The target is an actin-like protein from Peronospora destructor.

Target sequence: MKVVALDAGGATLKASVVASGVSPTVSILANHVASLSAHPSVMYMGRKLQELERQRAKLRYLRPVQRGYCVNWNVESELWTYVMSDELLKVKDPTEYSLVVTAPLLAPDSRE

Starting minibinder sequence: GREREVTKLNIELVVPDEERGRDAVLRVPVEVEQEGPLTIEQFIRSGQIAHEILLDYREAMRNRRPGVSAEELQRRMVARARREVQAYLARSQ

Modelled complex:
């Protein structure tokens, strides 16, 4: 049985696939998207956003989870989709997985 | 569409169990009858609904009154998660 585990924090989205006999795949992604100030309709995340940041592009950031709650469902859905994509977890058939949802539980954290 | 089938989605909610000093895993099995298999969009949206309910539970635990047990709040959370995810899946067809 395979498991997708997700911890959607205000600063980071942590995700993994756990399967018996397989080393876990773990991804940590900044839980935000950004657009170029000149073209606000196109949103970047993950690797492409990191490339734009290295180029010092003028960016406007949007964080979908604030103070522990999701304030923008559409953006958070895009981030979860990216995490499950071939870029990261490679989740193609959801019927093969159980879904585990968690938040940081045992240590103090700065989740917003 | 052709054939409607019952598809299962197993959701697990991980919560702190302060009495035992460890996490508890609460299972939320959900079923949907639909044409075709569960989609990735349904999987993601179901998880997001469950996550928001988990966050509401954390707040309820933080504000818990002396007469309300953690187990009761957990039962309410699981029941709500099953109900809301099932309602979402039914209308997402």
């Amino acid at each position: 049985m395979k498991v997708v585990a997700l911890d959607a924090g205000g600063a980071t989205l942590k995700a993994s696939v756990v399967a018996s006999g397989v080393s876990p795949t773990v991804s940590i992604l900044a839980n935000h998207v950004a657009s170029l100030s000149a073209h606000p309709s196109v949103m970047y995340m993950g690797r492409k956003l990191q490339e734009l940041e290295r180029q010092r592009a003028k960016l406007r950031y949007l964080r979908p989870v604030q103070r522990g709650y999701c304030v923008n469902w559409n953006v958070e859905s895009e981030l979860w989709t990216y995490v499950m994509s071939d870029e990261l977890l490679k989740v193609k058939d959801p019927t093969e997985y159980s879904l585990v949802v968690t938040a940081p539980l045992l240590a103090p954290d700065s989740r917003e | 569409g052709r054939e409607r089938e019952v598809t299962k989605l197993n959701i697990e909610l991980v919560v702190p169990d302060e009495e035992r000093g460890r996490d508890a895993v609460l299972r939320v099995p959900v079923e949907v009858e639909q044409e075709g298999p569960l989609t990735i969009e349904q999987f993601i949206r179901s998880g997001q609904i469950a996550h928001e309910i988990l966050l509401d539970y954390r707040e309820a635990m933080r504000n818990r009154r002396p007469g309300v047990s953690a187990e009761e709040l957990q039962r309410r959370m699981v029941a709500r998660a099953r109900r809301e995810v099932q309602a979402y899946l039914a209308r997402s067809q």

Every structure and binding outcome here is a computational prediction, and none comes from an assay.

## Variant 1: E12A+R58E

Q: How does E12A+R58E in the binder change affinity for the target?

A: It is predicted to leave affinity about the same. In the binder's first strand, A12 loses the glutamate's contact with target V100 but keeps the backbone hydrogen bonds to target L99 and V101, which need no particular side chain. In the first helix, E58 removes a positive charge near target R111 but gives up most of the contact with target A103. These effects may be small or may cancel. The starting design remains the baseline, the best design so far.

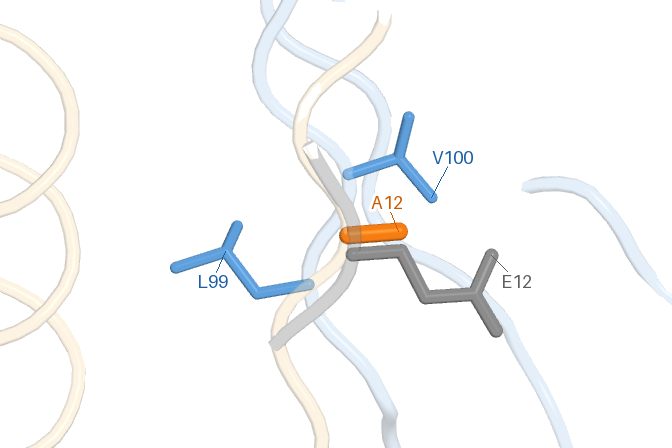
E12A is shown beside target L99 and V100, with the old side chain in gray, the new one in orange and target residues in blue. These views use one predicted model apiece and draw its polar contacts as dashes; only those that persist from model to model count as bonds in the text.

## Variant 2: F43V+E59F

Q: Is F43V+E59F positive, negative or null for affinity?

A: Strongly negative, by prediction. From the binder's first helix, F43 fills a hydrophobic pocket formed by target V4, M84, P94, Y97 and L99. The smaller valine reaches only P94. Binder E59 only grazes target Y69, and F59 finds no lasting partner. The underfilled pocket is the likelier cause, though the changes are not tested apart. Neither is kept.

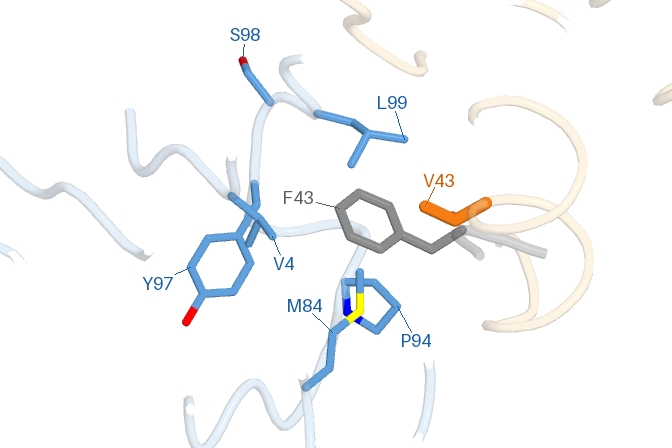
F43V is shown with target V4, M84, P94, Y97 and L99.

## Variant 3: P37K+L38S

Q: Does P37K+L38S weaken binding?

A: No, modelled binding looks unaffected. Both positions lie in a binder loop at the edge of the interface. P37 brushes target T95, and K37 makes no stable contact. S38, like the leucine before it, only skims target P94 and T95. There seems to be little here to lose, and the baseline stands.

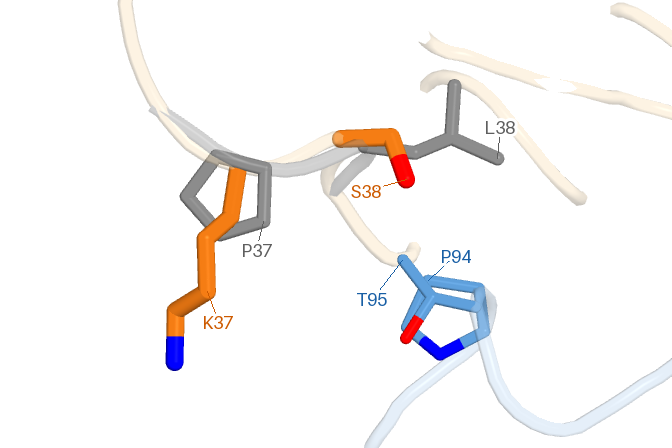
P37K and L38S are shown near target P94 and T95.

## Variant 4: D23E+E52D

Q: What does D23E+E52D do to affinity?

A: Very little, according to the prediction. Position 23, in the binder's second strand, has no lasting target contact with either residue. In the first helix, D52 is one carbon shorter than glutamate but still rests against target W73 and hydrogen-bonds to it. Keeping the carboxylate apparently preserves that interaction. The baseline is unchanged.

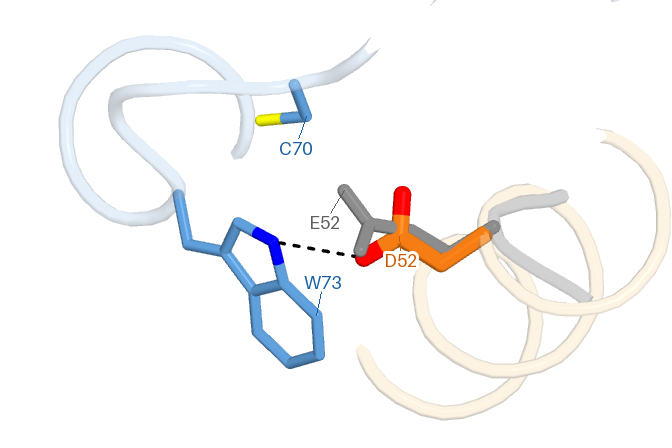
E52D is shown with target C70 and W73.

## Variant 5: G47S+R58F

Q: How does G47S+R58F rate for affinity?

A: It is predicted to be strongly negative. G47, in the binder's first helix, lies close to target W80, L99 and V101 while hardly touching them. Serine adds a side chain against L99, and neighboring binder Q48 loses its hydrogen bond to the backbone of target E76. F58 retains the arginine's contact with target A103. A polar group crowding a tight, nonpolar spot could explain the loss, but R58F may contribute. Both changes are dropped.

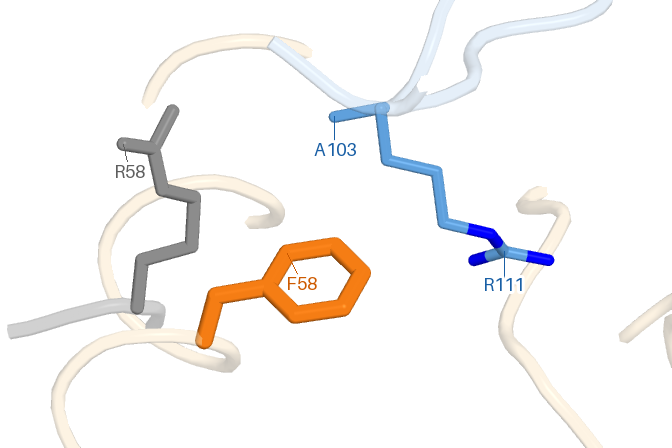
R58F is shown with target A103 and R111.

## Variant 6: E12Y+L55K

Q: Is binding weaker with E12Y+L55K?

A: No, it is expected to stay about the same. Binder Y12 keeps the backbone bonds to target L99 and V101 and lies against target S98 as well as V100. In the first helix, K55 trades the leucine's contact with target Y69 for contact with target G68 and a hydrogen bond to its backbone. The new contacts bring no clear net gain, so the baseline holds.

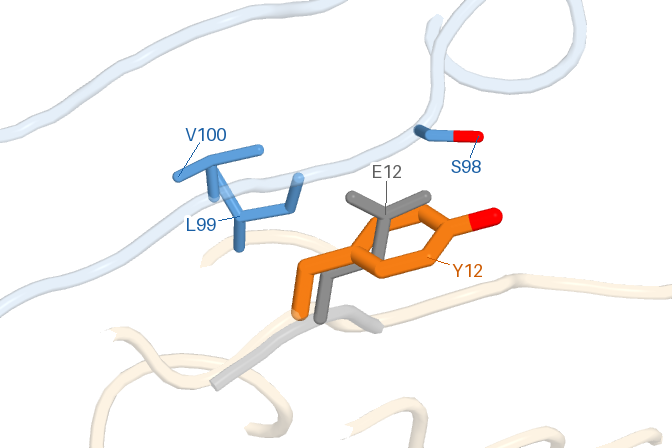
E12Y is shown with target S98, L99 and V100.

## Variant 7: G47L+Q48W

Q: How does G47L+Q48W change affinity?

A: It lowers predicted affinity sharply. Binder L47 presses against target L6, W80 and L99. Next door, Q48 lies across target W73, S77 and W80 and bonds to the backbone of E76, whereas W48 sits against C70, W73 and E76. Hydrophobic residues would seem to suit this surface, but two larger ones may keep the binder's helix from seating closely. Neither is carried forward.

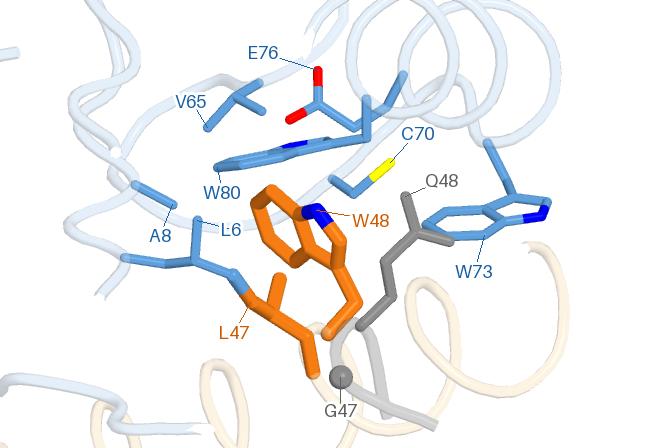
G47L and Q48W are shown with target L6, C70, W73, E76 and W80.

## Variant 8: F43T+R45H

Q: Is F43T+R45H positive, negative or null for affinity?

A: Negative, in the prediction. Binder T43, like valine earlier, touches only target P94 out of the pocket that phenylalanine fills. Along the same helix, H45 gains a hydrogen bond to target S77, which arginine merely brushes. That bond probably cannot repay the lost hydrophobic burial, and the baseline stays.

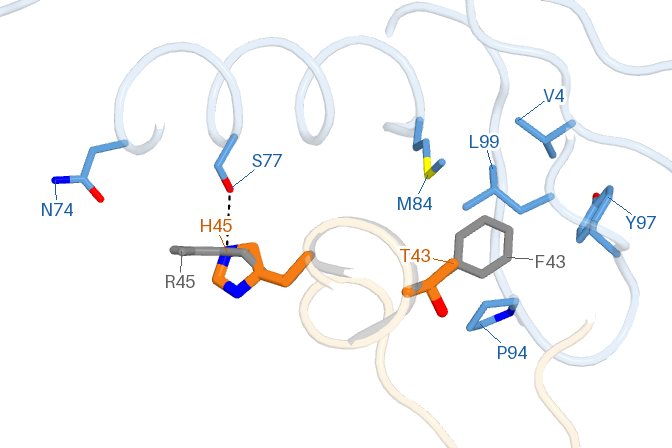
F43T and R45H are shown with target V4, S77, M84, P94, Y97 and L99.

## Variant 9: D56E+R58Q

Q: Does D56E+R58Q weaken binding?

A: No, computed binding is essentially unchanged. In the binder's first helix, E56 loses the aspartate's faint contact with target Y69. Q58 keeps the contact with target A103, adds a hydrogen bond to the backbone of target P104 and removes the like-charge pairing with target R111. As with R58E, relieving that repulsion brings no evident benefit, so it may be mild. The baseline is retained.

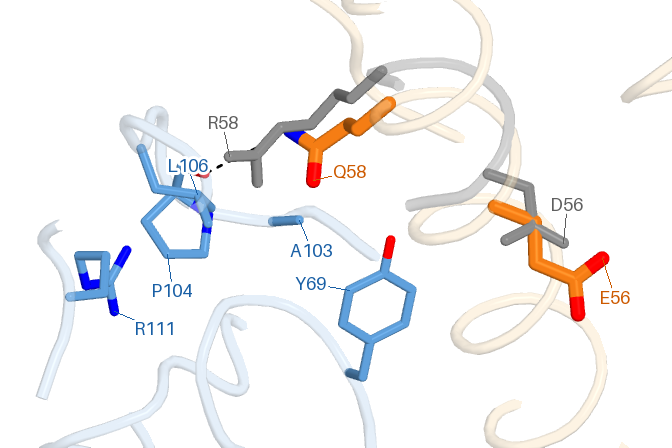
D56E and R58Q are shown with target Y69, A103, P104 and R111.

## Variant 10: F43K+E52W

Q: What effect does F43K+E52W have on affinity?

A: A large drop is predicted. The binder has no reliable placement on the target, so its new contacts cannot be read. Lysine puts a charge where binder F43 fills the hydrophobic pocket, and tryptophan removes the carboxylate with which binder E52 bonds to target W73. Either could hurt, although the earlier losses make position 43 the stronger suspect. Both are discarded.

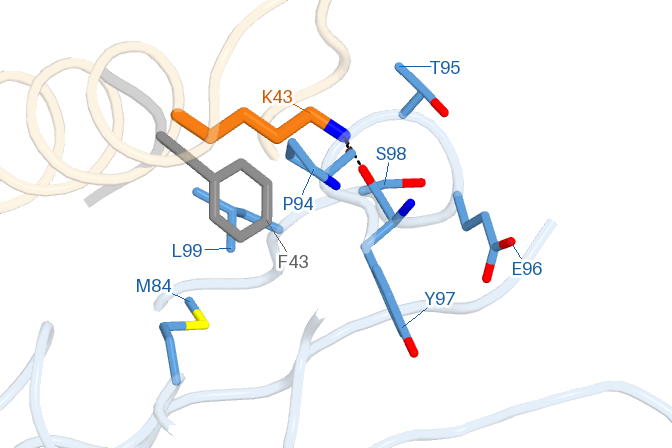
F43K is shown with target M84, P94, Y97 and L99.

## Variant 11: I40Y+I44H

Q: How should I40Y+I44H be rated for affinity?

A: As a predicted negative. In the binder's first helix, Y40 turns glancing contacts with target M84, V91 and P94 into firm ones and bonds to the V91 backbone. I44 rests on target W80, T81 and M84, but H44 shifts toward E76 and S77, bonding to S77 and retaining only W80 of the old partners. Binder Q48 also leaves target S77 and W80. Disturbing this hydrophobic patch plausibly outweighs whatever the tyrosine adds, and the baseline stands.

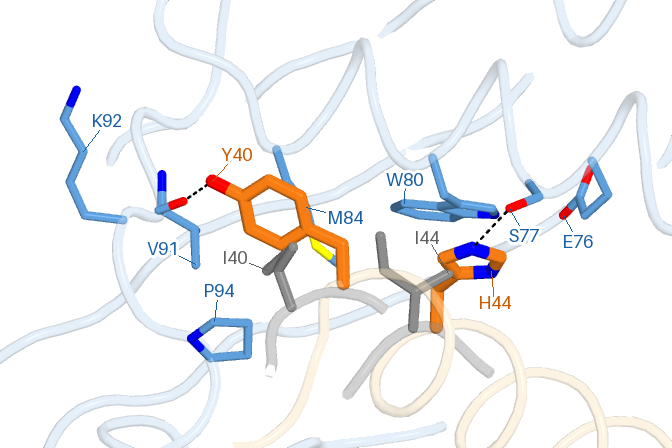
I40Y and I44H are shown with target E76, S77, W80, M84, V91 and P94.

## Variant 12: N10D+G47M

Q: Does N10D+G47M make binding weaker?

A: Yes, much weaker in the model. Binder D10 preserves the first strand's backbone bond to target L99. M47 pushes against target L6, W80, M84 and L99, while binder Q48 loses its bond to the backbone of target E76. Serine, leucine and methionine at 47 all accompany large losses, suggesting that the helix needs the clearance glycine gives, though each comes with another change. The pair is not kept.

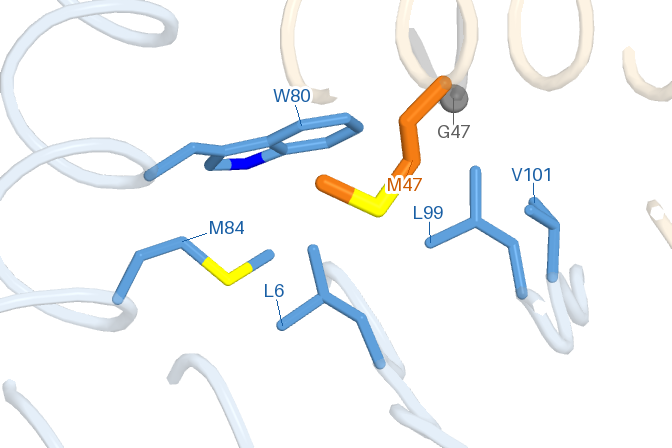
G47M is shown with target L6, W80, M84, L99 and V101.

## Variant 13: L55Q+E72A

Q: How does L55Q+E72A change affinity?

A: It raises predicted affinity. Binder L55 touches only target Y69, while Q55 lies against both G68 and Y69 and bonds to Y69 through its own backbone. Nearby, binder D56 gains a backbone bond to Y69 too, and binder E52 settles against target C70 and bonds to its backbone. Position 72, in the binder's second helix, has no lasting target contact before or after. A closer polar fit along the target loop is the likely explanation, though an indirect effect of E72A is possible. Both changes enter the new baseline.

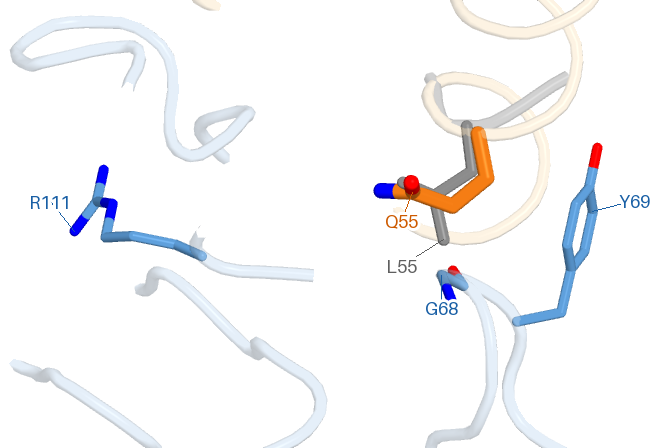
L55Q is shown with target G68 and Y69.

## Variant 14: F43E+Q55A

Q: Is F43E+Q55A positive, negative or null for affinity?

A: The prediction is strongly negative. No dependable binding arrangement emerges, so the explanation rests on what is removed. Binder E43 offers a negative charge to a pocket that suits an aromatic ring, and A55 lacks the glutamine side chain that lies along target G68 and Y69. The result fits the other losses at 43, without separating the two changes. The baseline keeps F43 and Q55.

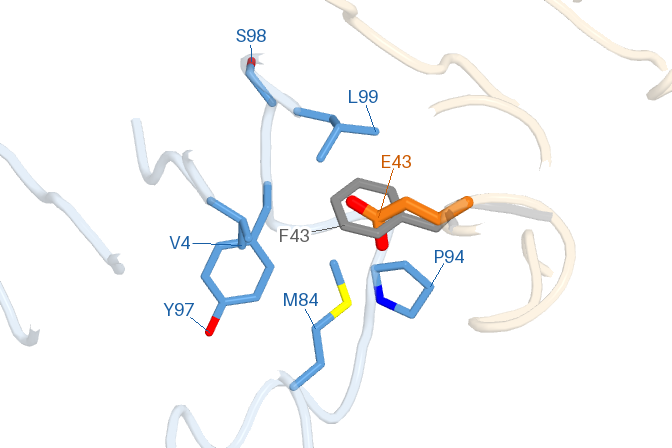
F43E is shown with target V4, M84, P94, Y97 and L99.

## Variant 15: R45Q+Q48L

Q: Does R45Q+Q48L weaken binding?

A: No, it is predicted to strengthen it. Binder R45 only grazes target W73 and S77, whereas Q45 hydrogen-bonds to both. One helical turn along, L48 keeps the glutamine's contacts with target W73, S77 and W80 and adds E76. Leucine plausibly suits the two tryptophans without the bulk of the earlier W48, while Q45 satisfies polar groups alongside. The credit belongs to the pair, and both join the baseline.

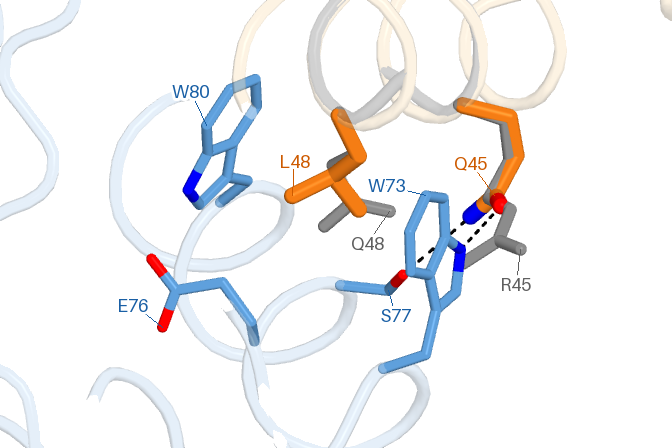
R45Q and Q48L are shown with target W73, E76, S77 and W80.

## Variant 16: E52K+Q55E

Q: What does E52K+Q55E do to affinity?

A: It leaves predicted affinity about where it is. Binder K52 still touches target W73 but loses Y69, C70 and the bond to the C70 backbone. Binder E55 takes over that bond and lies against Y69 and W73. Other contacts shift too: binder Q45 loses its bond to target W73, and binder R58 gains one to the backbone of target G68. The relocated carboxylate may compensate for the one removed. The baseline is unchanged.

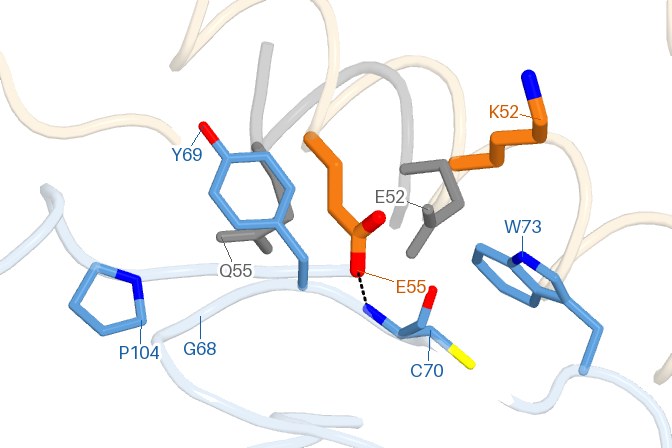
E52K and Q55E are shown with target G68, Y69, C70 and W73.

## The resulting design

The best design overall carries R45Q+Q48L+L55Q+E72A. Its predicted binding is far better than that of the start, and its interface is modelled with confidence.

Final sequence: GREREVTKLNIELVVPDEERGRDAVLRVPVEVEQEGPLTIEQFIQSGLIAHEILQDYREAMRNRRPGVSAEALQRRMVARARREVQAYLARSQ

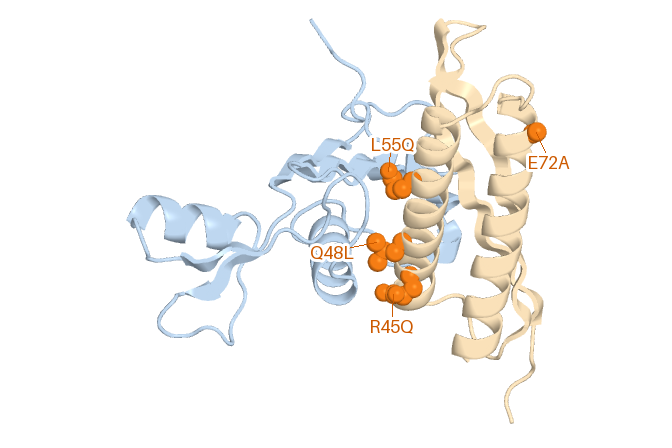
The final complex is shown with the target in pale blue, the binder in pale orange and the side chains that differ from the start as orange spheres.

## What the target wants

The predictions favor a binder strand paired with the target's strand, through the backbones of binder N10, E12 and V14 and target L99, V101 and A103. Side-chain identity appears flexible at 12, where alanine and tyrosine both preserve the pairing.

Along the binder's first helix, they favor a large aromatic residue at 43 for the pocket of target V4, M84, P94, Y97 and L99, and a hydrophobic one such as isoleucine at 44 for target W80, T81 and M84. Glycine is preferred at 47. Leucine at 48, paired with glutamine at 45, suits the target helix around W73, S77 and W80. Farther along, polar E52, Q55 and D56 form hydrogen bonds with the target loop at Y69 and C70, with some room for rearrangement.

The changes to avoid, all inferred from paired substitutions, are small or charged residues at 43, added bulk at 47, histidine at 44 and possibly tryptophan at 48. The changes tried at 23, 37 and 38, and removing the positive charge at 58, offer no predicted gain. Extra contacts seem to help only when the hydrophobic center of the interface stays closely seated.